The target is a bacterial 4-fold beta flower domain-containing protein.

Target sequence: MSQNQQRIIPLYASNGEAEAFLVFPYLFNRGGEWIGWVTPKRDVYSVMGNYVGYLTDDKRITRKRSEDELKPRLQPPSKPGKIATPASIPLAPLMGDLPHSLVDVLLDEPDRLHTVDSGELREDMD

Starting antibody Fv, numbered sequentially along each chain: VH: QVQLVQSGAEVKKPGASVKVSCKGSGYTFTHHDIHWVRQAPGQRLEWIGEIAPAAGDTKYNQKFKGRVTLTVDISASTAYMELSSLRSEDTAVYYCARESLLEGFFVIDIWGQGTLVTVSS VL: DVVMTQSPLSLPVTPGEPASISCRSSQSLLVGGGTNLLNWYLQKPGQSPQLLIYGASNRFSGVPDRFSGSGSGTDFTLKISRVEAEDVGVYYCMQDLFYPLTFGQGTKVEIK

Co-folded model of the target and the binder:
Amino acid sequence: MSQNQQRIIPLYASNGEAEAFLVFPYLFNRGGEWIGWVTPKRDVYSVMGNYVGYLTDDKRITRKRSEDELKPRLQPPSKPGKIATPASIPLAPLMGDLPHSLVDVLLDEPDRLHTVDSGELREDMD
Amino acid sequence: QVQLVQSGAEVKKPGASVKVSCKGSGYTFTHHDIHWVRQAPGQRLEWIGEIAPAAGDTKYNQKFKGRVTLTVDISASTAYMELSSLRSEDTAVYYCARESLLEGFFVIDIWGQGTLVTVSS
Amino acid sequence: DVVMTQSPLSLPVTPGEPASISCRSSQSLLVGGGTNLLNWYLQKPGQSPQLLIYGASNRFSGVPDRFSGSGSGTDFTLKISRVEAEDVGVYYCMQDLFYPLTFGQGTKVEIK
């Protein structure tokens, strides 16, 4: 019986850097700590249940500029344990430009995805 | 009309190599990983590996490590699987398959038609 | 490797009657949020596999609602509420939580 490596899906910023790691439904940072989660409809939420953006087919997280703060908060899933991320994080090749109406969350708004401790220090309860 | 179209059947001798192609159409090729899976006669499906076309990153089943190489030609929207040091046990139908994001799951959803590789003396 | 075990391996059916296929994994496929990374495929005679169910219970686009998946952890079931002639073929469960991805042995469904 082998103990097999769990599949971990890297998510990228538009500059090609892998900045988040998906083990559905959980998102983790480079340190393997929980920073958010994904719904079955591809919506991305923070560990505090705040809407962050949308998971695209090319493995980016995008948000419409007009949709900031429009979606209601959702109850997050139970906190997962940490994961071990790959020691070598591959660089994605060139991605298509986003239209101006979309924000690249991992590139431009990375603090929307944060650990529980970091979220408790933010003013996100306002 | 998402399609994966594979190259035709191959007959090889033990010790040779085979390279199977898989051309994707009807979707953005670089947005979807390509998996390779084989099925020997009367046997279950066996995963060979995957390649992320945009980065060229690969993950291989350890059974094939050292004998399989997965590559892509982005400009041709084509993935390739090369298997070397062929043995009779490698006789199988080889499939490419696309991985898609379906409601938060990365799932193999569309398969090529398969390529029969026969290894015989 | 995660071993996927299907039962039965052969399932002769009369059209119009229900069918049930069991899949057991050697490791839990349950992740957070109640999600199980278990998929079902049908390989019709002479064809490549086609996706039926993903995430244990979600029907793929175009799959008739007579197909349903259930289960959690290590035990999973695919049910066909009323088998039709076009449902014949080999059904495979597959886990995609752990590398390498692994498939069950297959369950051959054929008309009695």
């Amino acid at each position: 019986m082998s103990q097999n490596q769990q599949r971990i899906i890297p998510l990228y910023a538009s500059n090609g850097e892998a900045e988040a790691f998906l083990v559905f439904p959980y998102l983790f940072n480079r340190g393997g700590e929980w920073i958010g989660w994904v719904t079955p409809k591809r919506d991305v939420y923070s560990v505090m249940g705040n809407y962050v953006g949308y998971l695209t087919d090319d493995k980016r997280i995008t948000r419409k500029r007009s949709e900031d703060e429009l979606k209601p908060r959702l109850q997050p899933p139970s906190k997962p344990g940490k994961i071990a991320t790959p020691a070598s994080i591959p660089l994605a090749p060139l991605m298509g430009d986003l239209p101006h109406s979309l924000v690249d969350v991992l590139l431009d708004e990375p603090d929307r995805l944060h650990t529980v401790d970091s979220g408790e220090l933010r003013e996100d309860m306002d | 009309q998402v399609q994966l179209v594979q190259s035709g059947a191959e007959v090889k001798k033990p010790g040779a190599s085979v390279k199977v192609s898989c051309k994707g159409s009807g979707y953005t090729f670089t947005h979807h990983d390509i998996h390779w899976v084989r099925q020997a006669p009367g046997q279950r499906l066996e995963w060979i590996g995957e390649i992320a076309p945009a980065a060229g990153d690969t993950k291989y089943n350890q059974k094939f490590k050292g004998r399989v190489t997965l590559t892509v030609d982005i400009s041709a929207s084509t993935a390739y699987m090369e298997l070397s040091s062929l043995r009779s046990e490698d006789t199988a139908v080889y499939y490419c398959a696309r991985e898609s994001l379906l409601e938060g799951f990365f799932v193999i959803d569309i398969w090529g038609q398969g390529t029969l590789v026969t290894v015989s003396s | 490797d995660v071993v996927m075990t299907q039962s039965p391996l052969s399932l002769p059916v009369t059209p119009g009657e229900p069918a049930s296929i069991s899949c057991r994994s050697s490791q839990s496929l349950l992740v957070g949020g109640g999600t199980n990374l278990l998929n079902w495929y049908l390989q019709k005679p002479g064809q490549s596999p086609q996706l039926l169910i993903y995430g244990a219970s979600n029907r793929f686009s175009g799959v008739p609602d007579r197909f349903s998946g259930s289960g959690s952890g290590t035990d999973f079931t695919l049910k066909i509420s009323r088998v039709e002639a076009e449902d014949v073929g080999v059904y495979y469960c597959m886990q995609d939580l752990f590398y390498p991805l692994t498939f069950g042995q297959g369950t051959k469904v054929e008309i009695k």

All structures and outcomes are computed rather than measured, with each replacement's effect inferred from how a structure prediction model rates the interface.

## Design 1: light-chain Phe98

Light-chain F98L, in CDR-L3, scores below the starting design. Neither antibody is placed reliably on the target, so contacts cannot explain the difference, and the start remains the current lead.

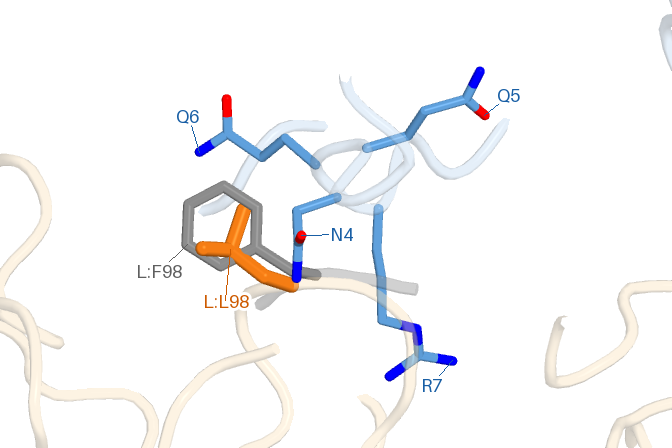
Light-chain F98L near target Asn4 to Arg7, with the old side chain gray, the new one orange and target residues blue. The close-ups each come from a single predicted structure, whose polar contacts are dashed; a bond that most other predictions lack is treated as absent in the text.

## Design 2: CDR-H1 and CDR-L3

Heavy-chain D33G combined with light-chain F98L/Y99D is disfavored by the calculation. These replacements remove a carboxylate from CDR-H1 and two aromatic rings from CDR-L3, but the pose remains uncertain and none can be blamed individually.

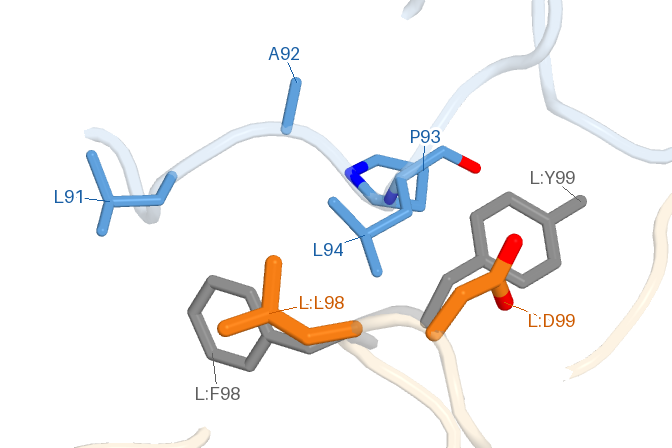
Light-chain F98L/Y99D with target Leu91 to Leu94, the old binder superposed on the new pose.

## Design 3: heavy-chain Phe105

With heavy-chain F105L, in CDR-H3, predicted affinity increases, and this design becomes the current lead. The model now settles on a pose in which the leucine rests against target Phe24. A smaller aliphatic group may fit beside that ring more easily, although the earlier pose is too uncertain for a direct comparison.

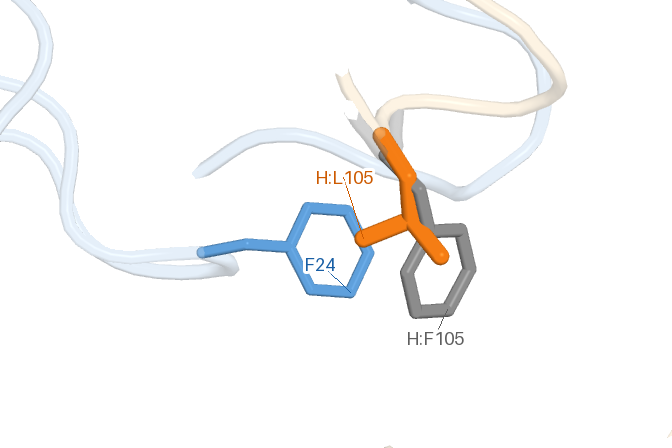
Heavy-chain F105L beside target Phe24.

## Design 4: heavy-chain His31

Heavy-chain H31T, in CDR-H1, scores above the current lead and is retained. Histidine lies against target Asp57 and Asp58, whereas threonine touches only Asp58. Meanwhile, heavy-chain Leu101 gains contact with target Thr56 and Asp57, and heavy-chain framework residue Ile74 reaches target Leu94. The shorter side chain may let neighboring surfaces approach more closely.

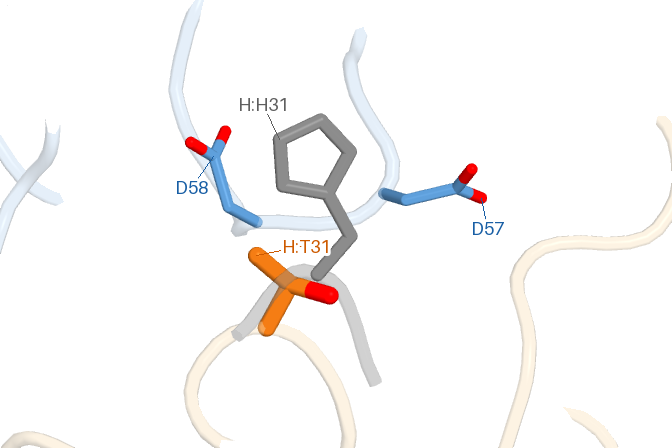
Heavy-chain H31T with target Asp57 and Asp58.

## Design 5: light-chain Gly32

After light-chain G32L, in CDR-L1, computed binding goes down. Glycine only grazes target Phe24, Pro25 and Tyr26, while leucine packs against target Tyr26 and Phe28. However, light-chain Val31 loses target Phe24 and heavy-chain Phe106 loses target Leu55, suggesting that the added bulk shifts the existing fit.

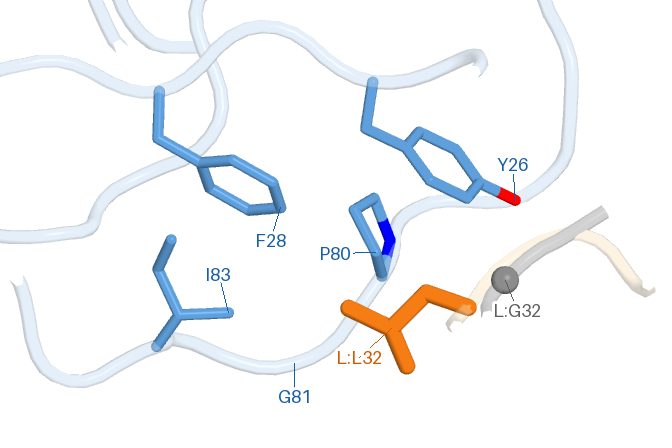
Light-chain G32L with target Tyr26, Phe28, Pro80, Gly81 and Ile83, the old binder superposed on the new pose.

## Design 6: light-chain Leu101

Light-chain L101P, in CDR-L3, scores far below the current lead. Leucine lies against target Arg7; with proline, the antibody no longer has a dependable predicted placement. Proline restricts the backbone and lacks an amide hydrogen, so it may distort the loop as well as remove that contact.

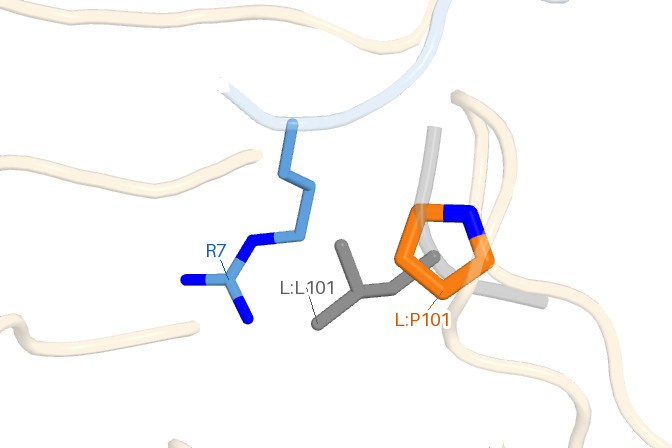
Light-chain L101P near target Arg7.

## Design 7: light-chain Thr35

Light-chain T35Q, in CDR-L1, makes the antibody less likely to bind, by the model. Both residues contact target Phe24, so the local contact offers no explanation. The cost may be indirect, as heavy-chain Leu101 and Phe106 lose their packing against target Thr56 and Leu55, respectively.

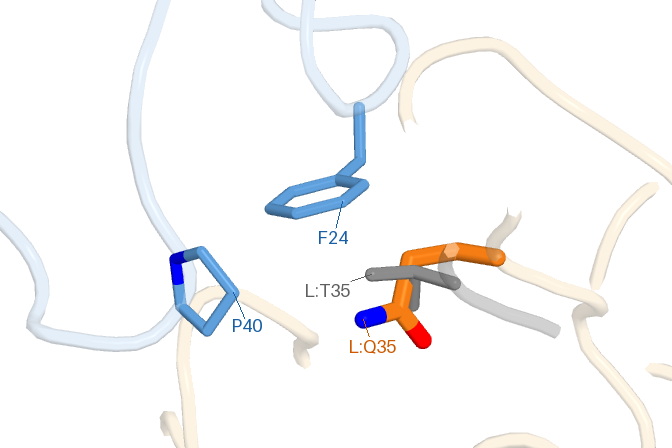
Light-chain T35Q with target Phe24 and Pro40.

## Design 8: heavy-chain Glu103

Heavy-chain E103G, in CDR-H3, is favored by the calculation and is carried forward. Both residues merely skim target Pro40, Lys41 and Arg42, and heavy-chain Phe106 loses target Leu55, so the contacts do not account for the gain. The glutamate forms no salt bridge despite the nearby positive charges, and glycine's backbone freedom may be more useful here.

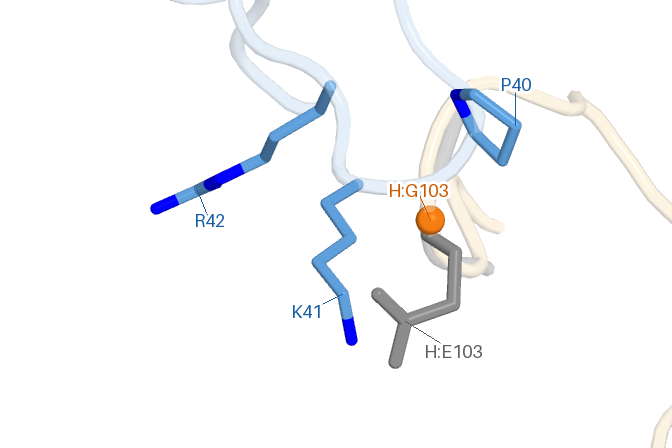
Heavy-chain E103G beside target Pro40, Lys41 and Arg42.

## Design 9: CDR-L1 and CDR-L3

With light-chain G32I/F98W/L101E, predicted affinity decreases sharply. Locally, each replacement looks plausible. Isoleucine packs against target Tyr26, which glycine only brushes; tryptophan adds target Gln5 to phenylalanine's contacts with Asn4 and Gln6; and glutamate exchanges leucine's packing on target Arg7 for a salt bridge.

Yet heavy-chain Leu101 loses its packing against target Thr56 and Asp57, and light-chain Val31 again loses target Phe24. These losses may outweigh the new contacts, though the three replacements cannot be assessed separately.

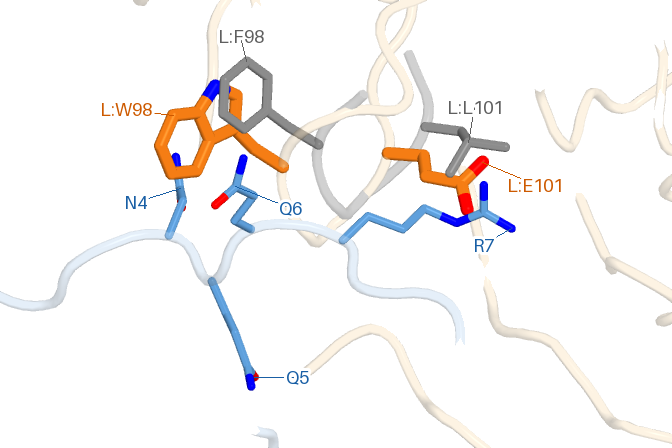
Light-chain F98W/L101E with target Asn4 to Arg7.

## Design 10: heavy-chain Gly104

Heavy-chain G104W, in CDR-H3, scores below the current lead. Glycine makes a main-chain hydrogen bond with the backbone of target Pro40, which tryptophan trades for packing against target Phe24 and Pro40. New hydrogen bonds form to target Arg42, but contacts with target Thr56 and Asp57 are lost, including a hydrogen bond from heavy-chain Leu101. The large ring appears to displace the loop.

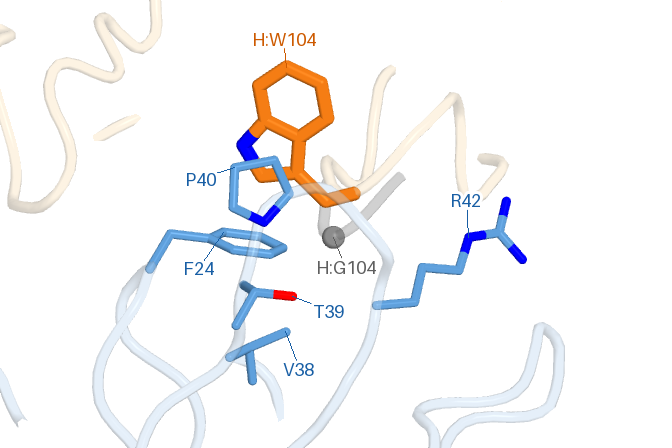
Heavy-chain G104W among target Phe24, Val38, Thr39, Pro40 and Arg42.

## Design 11: heavy-chain Asp33

Heavy-chain D33N, in CDR-H1, is disfavored by the calculation. Aspartate forms a salt bridge with target Lys59, whereas asparagine offers only a hydrogen bond, and heavy-chain Glu99 also loses its salt bridge to that lysine. Because the replacement nearly preserves shape, the negative charge is probably what matters.

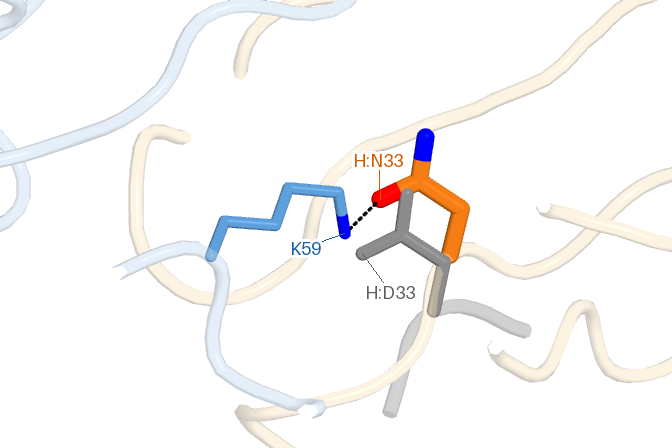
Heavy-chain D33N beside target Lys59.

## Design 12: heavy-chain Gly103

With heavy-chain G103S, computed binding goes down. Serine adds only a glancing contact with target Thr39 to glycine's faint contacts, and neighboring heavy-chain Gly104 loses its hydrogen bond to target Pro40. Glycine thus outranks both serine and glutamate, consistent with a loop conformation that is easier to adopt without a side chain.

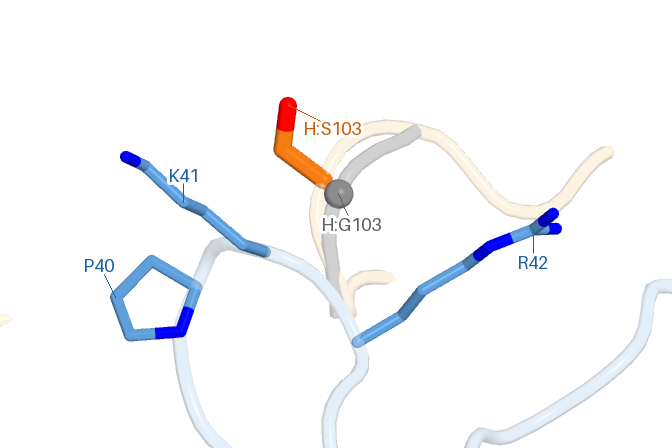
Heavy-chain G103S with target Pro40, Lys41 and Arg42.

## Design 13: valine at heavy-chain 101

Heavy-chain L101V, in CDR-H3, leaves the antibody much less likely to bind, by the model. Leucine spans target Arg42, Leu55, Thr56 and Asp57 and makes a backbone hydrogen bond to Asp57. Valine packs and hydrogen-bonds only with Arg42. Heavy-chain Glu99 also loses its salt bridge to target Lys59, and heavy-chain Gly104 its bond to target Pro40. The shorter, β-branched residue seems unable to fill the site, unsettling the surrounding loop.

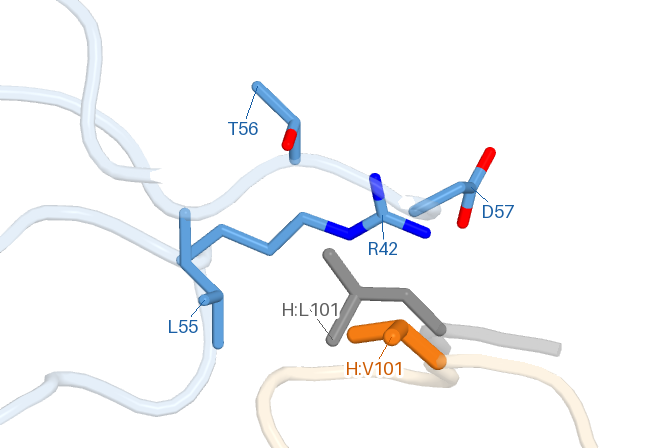
Heavy-chain L101V with target Arg42, Leu55, Thr56 and Asp57.

## Design 14: CDR-H2 and CDR-L3

Heavy-chain A54I/A55N together with light-chain Y99D scores above the current lead and takes its place. In CDR-H2, Ala54 scarcely reaches the target, whereas Ile54 meets the hydrophobic target residues Ala92, Leu94 and Met95. Heavy-chain Asn55 keeps alanine's contact with target Ala92, packs against target Pro90, and hydrogen-bonds to that proline's backbone and to target Tyr12.

Light-chain Asp99, like the tyrosine it replaces, shares a backbone hydrogen bond with target Gln5 and lies against target Arg7. Elsewhere, the heavy chain gains hydrogen bonds to target Ile8 and Arg42, while light-chain Leu101 loses target Arg7. The new CDR-H2 contacts offer a plausible explanation, but no design isolates any of the three replacements.

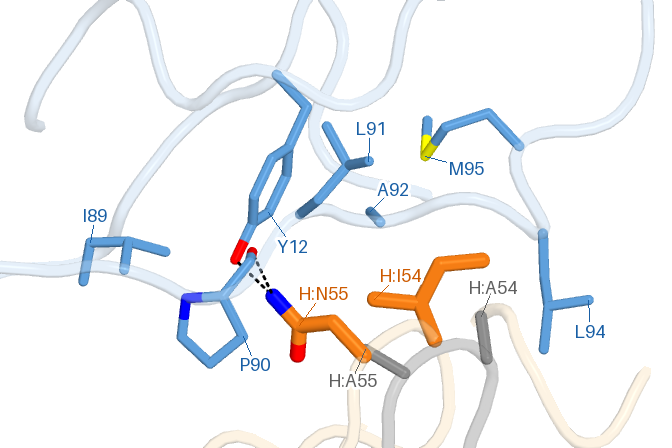
Heavy-chain A54I/A55N with target Tyr12, Ile89 to Ala92, Leu94 and Met95.

## Design 15: phenylalanine at heavy-chain 101

Heavy-chain L101F is strongly disfavored by the calculation. Phenylalanine retains packing against target Arg42 and Leu55, but loses Thr56, Asp57 and both of leucine's backbone hydrogen bonds. Heavy-chain His32, Ile54 and Glu99 also lose their respective interactions with target Asp57, Ala92 and Lys59. Since both a smaller and a larger hydrophobic residue fare poorly, this site appears to select for leucine's shape.

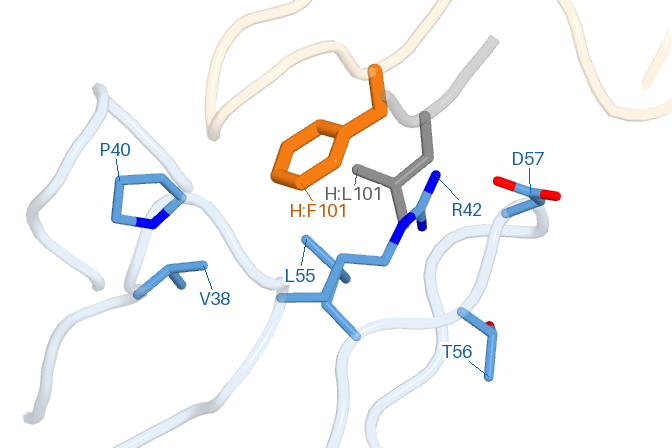
Heavy-chain L101F among target Val38, Pro40, Arg42 and Leu55 to Asp57.

## The resulting antibody

Design 14 ranks highest overall and scores far above the start. It carries heavy-chain H31T/A54I/A55N/E103G/F105L and light-chain Y99D, and its interface is predicted with confidence.

Final sequence: VH: QVQLVQSGAEVKKPGASVKVSCKGSGYTFTTHDIHWVRQAPGQRLEWIGEIAPINGDTKYNQKFKGRVTLTVDISASTAYMELSSLRSEDTAVYYCARESLLGGLFVIDIWGQGTLVTVSS VL: DVVMTQSPLSLPVTPGEPASISCRSSQSLLVGGGTNLLNWYLQKPGQSPQLLIYGASNRFSGVPDRFSGSGSGTDFTLKISRVEAEDVGVYYCMQDLFDPLTFGQGTKVEIK

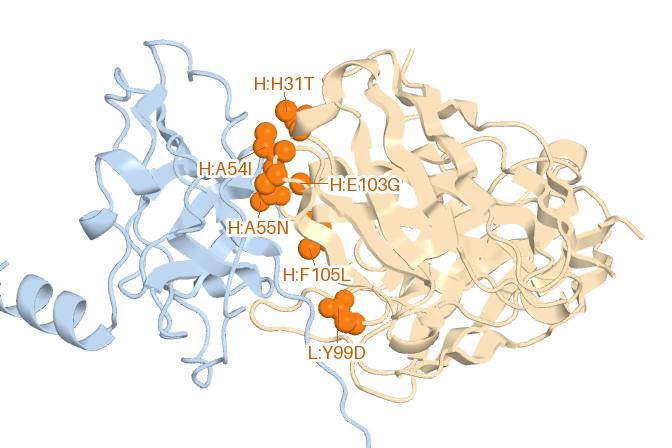
The final complex, with the target pale blue, the binder pale orange and side chains that differ from the start shown as orange spheres.

Against this target, the predictions favor an interface centered on CDR-H3. Heavy-chain position 101 prefers leucine, spanning target Arg42 and Leu55 to Asp57. Glycines at heavy-chain 103 and 104 bring the backbone to target Arg42 and Pro40, and heavy-chain Leu105 meets target Phe24. Acidic heavy-chain Asp33, Glu50 and Glu99 complement the charges of target Lys59 and Arg7.

Around this center, the model favors a compact threonine at heavy-chain 31. It also favors, as a set, hydrophobic heavy-chain Ile54 beside target Leu94 and Met95, polar heavy-chain Asn55 facing target Tyr12, and light-chain Asp99 in the loop that follows target Asn4 to Arg7.

The predictions argue against neutralizing heavy-chain Asp33, resizing heavy-chain Leu101, placing proline at light-chain 101, or enlarging light-chain Gly32, light-chain Thr35 or either CDR-H3 glycine. Added local contacts tend to be disfavored when they come at the expense of the antibody's fit against target Thr56, Asp57 or Phe24.